A phenylalanine on the edge of a β-sheet sits at the center of this site on the target, a universal stress protein from Haloplanus, or possibly one domain of it.

Target sequence: MPRTHLVVVNDGHNLHSALDYTCETFPDDTIVGLYVDTADDGPRSIRWDDSATPATDWIDGHREEARRHFDDAQAVADKYGVTLETVAAFGKLTDVIRQYCTQHSITTVIVGTADRDAFSSYVVADDVTRIANTAPVPVVVV

Starting binder sequence: GLSDFVKDEILVILLYFKSAERDVPEDEPVNEKVFPFFKDSGVSMEFTVKTKEDIEELIEELEEAYEELEEEENQ

Predicted complex (target, then binder):
């Protein structure tokens, strides 16, 4: 049975440590980097069909943000000869993770602990707790 | 309502692939996967495309789906 691991690559989740652990531990498995963009209002607040510029700027910014995180994650994975699969998601972090695991055969969710920012530490700890309580698969906190 | 969240998910995917279409070289494989999930929709959608032609076809299908949802709400 193929094994697939979902690694959270959002800001504040120490993606370098998470990817080092995952690639070192599961080098022959499928590794998916998940970036979750939390757009509270969704695209309705930017719906300007008569003006392409605001909608274009909005999505270009979000896509650029996701690609930057994927590039950082891939740079770590390259050290292990691993090519990541990547998923750009939109929604709330814990809801997206739960739903993605429900729809796919995910073996493990890997999430890093807080970066050095004190504000980030509180938000990341809450996210980690929620992920651990709601994910339908084992969660590894790195 | 529920159709509003589904329209939001469609719009995110549509905009994302319109942005991607501008960057994708014509003769290279594409590997873009987008997963919007706005909890109140009760629906999750995921789209993966492998070629620029697939992106163009997906954009047309999503525009049609979005218009159909708009028409239903206006009736």

The binder's first strand pairs with the backbone of target Ala88 and Phe90, while its first helix lies across target Phe90, Ile59 and Arg63. All structures and outcomes here are computational predictions, not experimental measurements. Each candidate mutates the baseline, the best binder so far, and its mutations are kept only if it outperforms that baseline.

E21L, in the first helix, outperforms the starting binder in silico and becomes the baseline. Neither side chain makes lasting contact with the target. Leucine may stabilize the helix or adjust its placement, and elsewhere binder Lys33 gains a salt bridge to target Glu85.

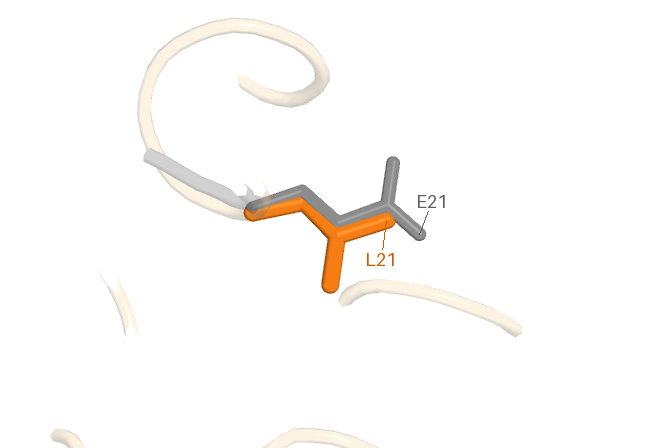
E21L, with the old side chain in gray and the new in orange; target residues, blue in close-ups, are too distant to appear. Only one of the repeated predictions is pictured each time, with dashes for its possible hydrogen bonds; the description keeps to bonds found in a majority of the models.

E32V with F37N underperforms by a wide margin. The first-strand valine cannot keep glutamate's salt bridge to target Arg63. In the following loop, binder Asn37 retains the backbone hydrogen bond to target Phe90 but loses the ring's packing against target Asp95, Val96 and Gln99. Either loss could contribute.

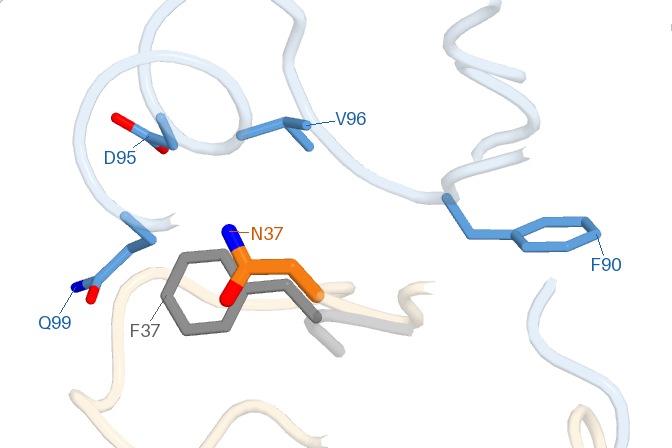
F37N beside target Phe90, Asp95, Val96 and Gln99.

With E63K, in the second helix, the candidate underperforms. Neither residue consistently reaches the target, so contacts do not explain the decline.

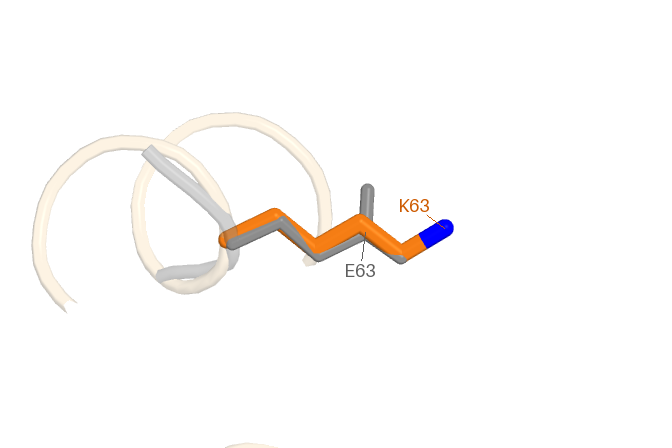
E63K, with no target residue near enough to draw.

The first-strand pair V34A and F35Y strongly underperforms in silico. The smaller alanine gives up packing against target Phe90. The tyrosine adds hydrogen bonds to target Gln103 and the backbone of target Gln99 and Tyr100, but loses the backbone bond to Phe90, while binder Lys33 loses its own to target Ala88. The new polar contacts may come at the expense of strand pairing.

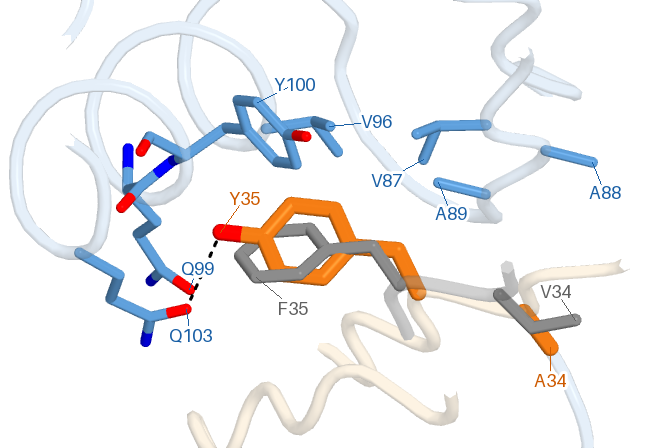
F35Y and V34A with target Val87, Ala88, Val96, Gln99, Tyr100 and Gln103.

Together, S19T, R22V, E32Q and K39P underperform the baseline. Binder Thr19 rests against target Ile59 where serine had hydrogen-bonded to target Asp60 and Arg63. The other mutations remove salt bridges to target Asp60, Arg63 and Asp41, respectively. Thinning this polar network plausibly hurts, though no single mutation can be blamed.

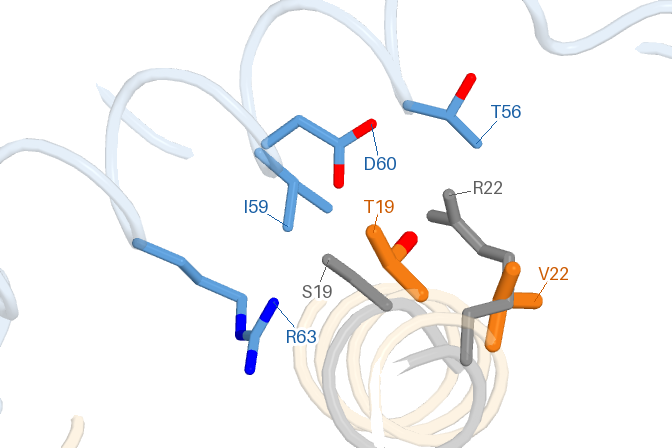
S19T and R22V near target Thr56, Ile59, Asp60 and Arg63.

V12I with E46L outperforms in silico, and both are retained. Binder Ile12, in the first helix, keeps contact with target Pro43 but not Ile46. Binder Leu46, in the second strand, still lies against target His104 while giving up hydrogen bonds to it and to target Tyr100. Those bonds appear dispensable, but the source of the gain is unclear.

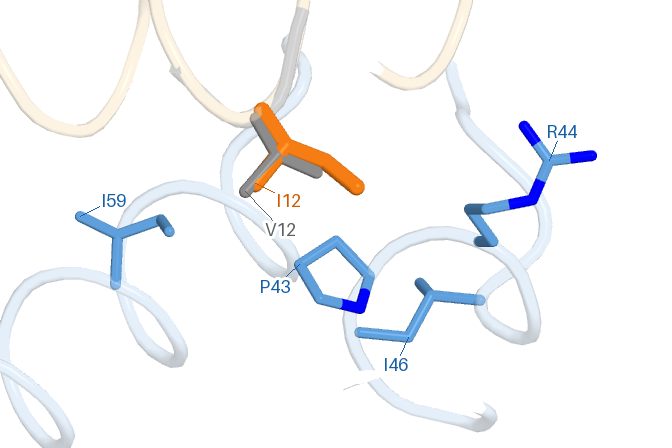
V12I among target Pro43, Arg44, Ile46 and Ile59.

D8G underperforms severely, and its complex cannot be predicted reliably. Binder Asp8, initially salt-bridged to target Arg44, has no persistent contact in this baseline. Glycine's flexibility may instead destabilize this part of the first helix.

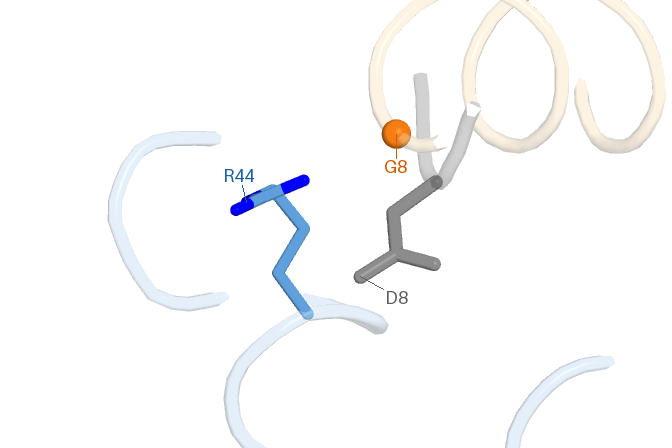
D8G, overlaid on the baseline's pose, near target Arg44.

The combination of L11G, A20L, P36A and K39P outperforms and becomes the baseline. Binder Leu20 packs against target Arg63, whose long side chain offers a nonpolar surface that alanine only grazed. Binder Gly11 brushes target Ile46, position 36 stays at the fringe of target Phe90, and binder Pro39 loses a faint contact with target Asp40. Elsewhere, binder Ile12, Leu14 and Leu15 gain packing against target Phe90, Trp48 and Ile59, respectively, although binder Glu32 loses its salt bridge. The mutations may jointly seat the first helix better.

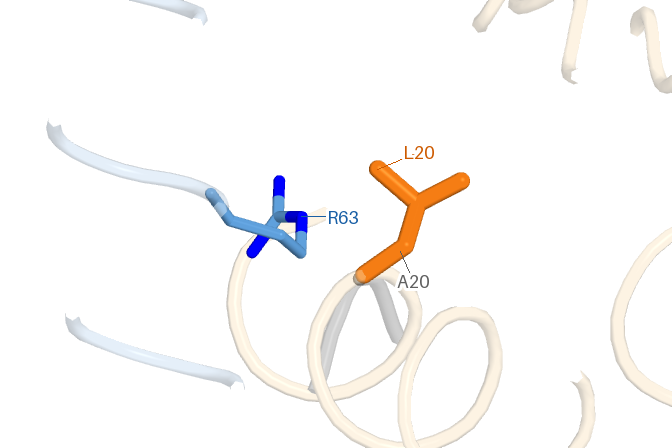
A20L beside target Arg63.

Adding I10V and E71K outperforms in silico, so both carry forward. Neither helical position engages the target steadily before or after, leaving the improvement unexplained by contacts.

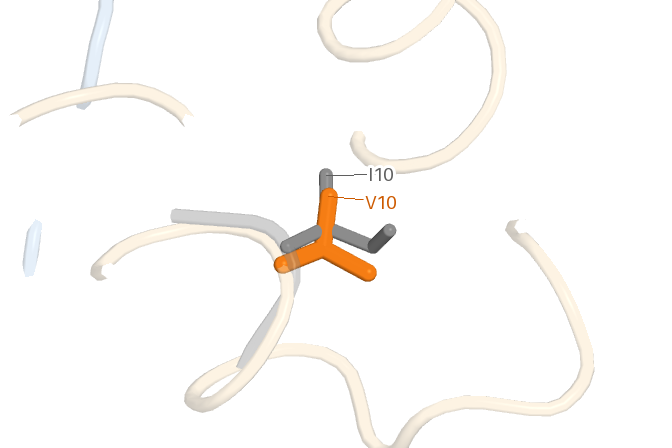
I10V, with no target residue within drawing range.

A candidate bearing I12L, R22E, Y66L and E67Q greatly underperforms. Binder Leu12 remains against target Trp58 and Phe90, but the charge reversal at position 22 breaks the salt bridge to target Asp60. Both second-helix mutations lose contact with target Trp48, and removing the tyrosine also removes a hydrogen bond to the backbone of target Ile46. Binder Leu14 and Leu15 lose packing too, suggesting that both helices fit less well.

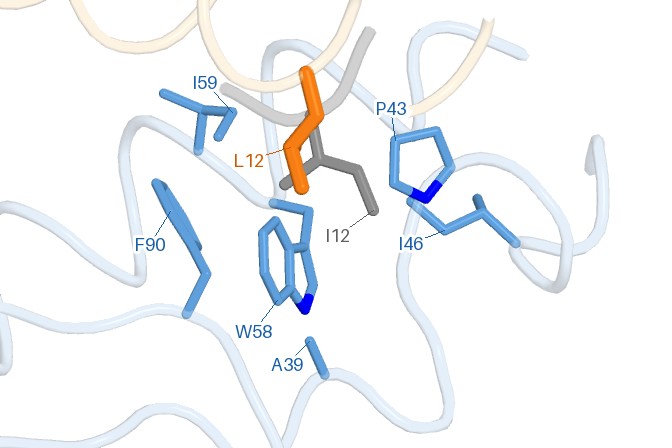
I12L among target Pro43, Ile46, Trp58, Ile59 and Phe90.

A36L, in the first strand, underperforms sharply. Leucine packs against target Phe90, which alanine only skimmed, but binder Ile12, Val34 and Phe38 all lose contact with that ring. The larger side chain seems to displace a better arrangement, one that proline and alanine both allow.

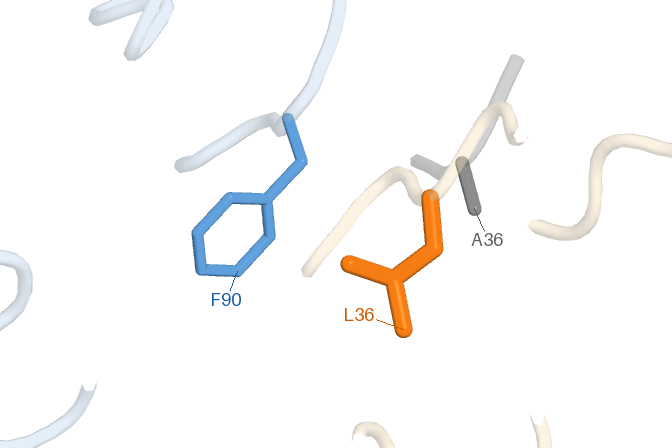
A36L beside target Phe90.

E70Y, in the second helix, underperforms in silico. A salt bridge to target Arg47 gives way to packing against target Ile46, while binder Ile12 and Leu15 shift from that isoleucine toward target Trp48. The aromatic contact apparently does not make up for the lost charge pair and the rearrangement.

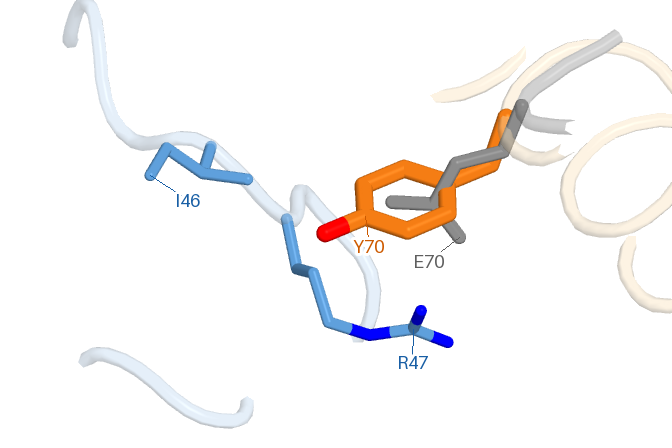
E70Y near target Ile46 and Arg47.

The loop mutation V24T performs on par with the baseline and is not kept. Neither of these similarly shaped residues has a stable target contact. Binder Arg22 comes close to the like-charged target Arg63, with no evident net cost.

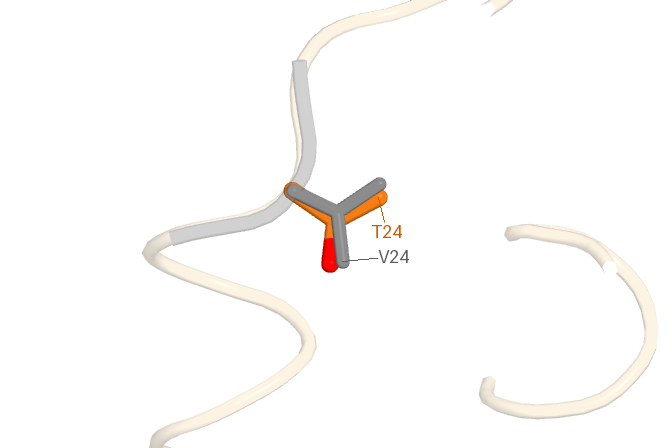
V24T, with no target residue close enough to show.

D27G, in the same loop, roughly matches the baseline and is set aside. Neither aspartate nor glycine holds a contact with the target, consistent with a tolerant position.

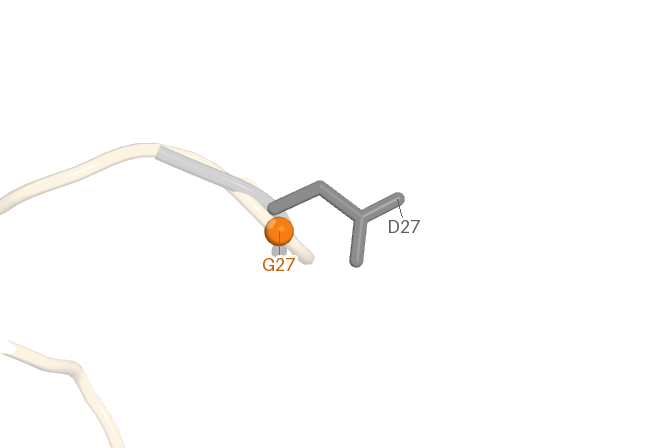
D27G, with no target residue in view.

Pairing E63K with L69K underperforms in silico. Binder position 63 now lies against target Trp48 as either glutamate or lysine, while position 69 has no sustained contact. The contacts offer no explanation, though E63K alone was also unfavorable on an earlier baseline.

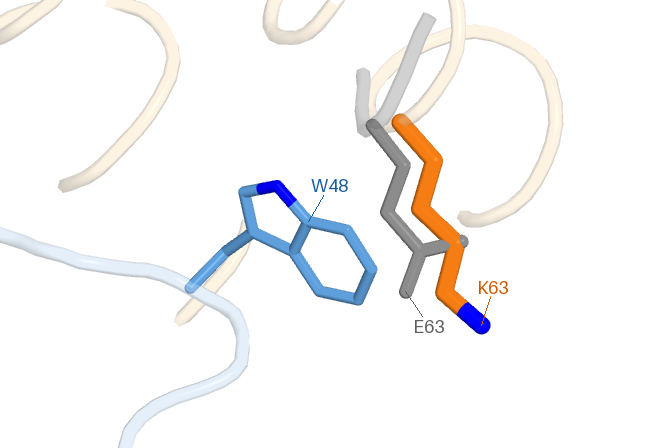
E63K beside target Trp48.

The set L15F, A36T, F37M and S44R underperforms by a large margin. Binder Phe15 trades target Ile46 for Trp48, which loses its contacts with binder Leu14 and Lys18. Binder Thr36 still only grazes target Phe90. Binder Met37 keeps its backbone bond but, like asparagine earlier, loses target Val96, and binder Arg44 replaces a hydrogen bond to target Gln103 with packing. These effects cannot be separated.

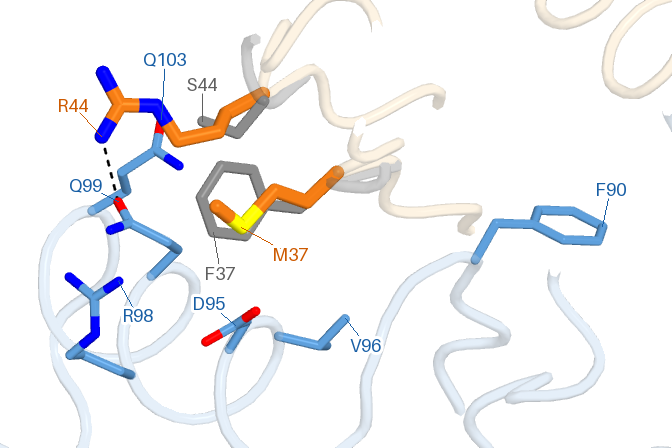
F37M and S44R with target Phe90, Asp95, Val96, Gln99 and Gln103.

The best design overall carries I10V, L11G, V12I, A20L, E21L, P36A, K39P, E46L and E71K. It far outperforms the starting binder in silico, and its interface is predicted with confidence.

Final binder sequence: GLSDFVKDEVGIILLYFKSLLRDVPEDEPVNEKVFAFFPDSGVSMLFTVKTKEDIEELIEELEEAYEELEKEENQ

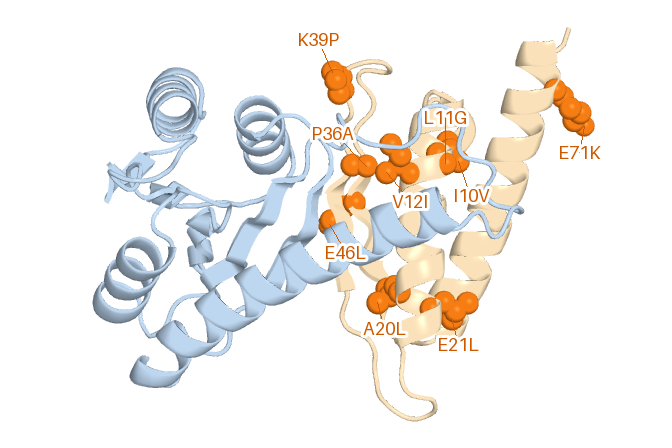
The final complex, with the target in pale blue, the binder in pale orange and side chains that differ from the start as orange spheres.

Against this target, the predictions favor a binder whose residues 33, 35 and 37 pair with the backbone of target Ala88 and Phe90, with phenylalanines at 35 and 37 covering target Val96 and Gln99. The ring of target Phe90 is best surrounded by binder Ile12, Tyr16, Val34 and Phe38, with a small residue at 36 leaving them room.

On the first helix, they favor leucines at 14, 15 and 20 against target Trp48, Ile59 and Arg63, respectively, and binder Ser19, Arg22 and Asp23 as polar partners for target Asp60 and Arg63. On the second, binder Tyr66 and Glu70 suit the target loop from Ile46 to Trp48.

The predictions disfavor leucine at binder position 36, glycine at 8, lysine at 63 and tyrosine at 70, each tested alone. Combined mutations also argue, less directly, against replacing binder Arg22, Val34, Phe35 or Phe37, and against adding contacts at the cost of strand pairing.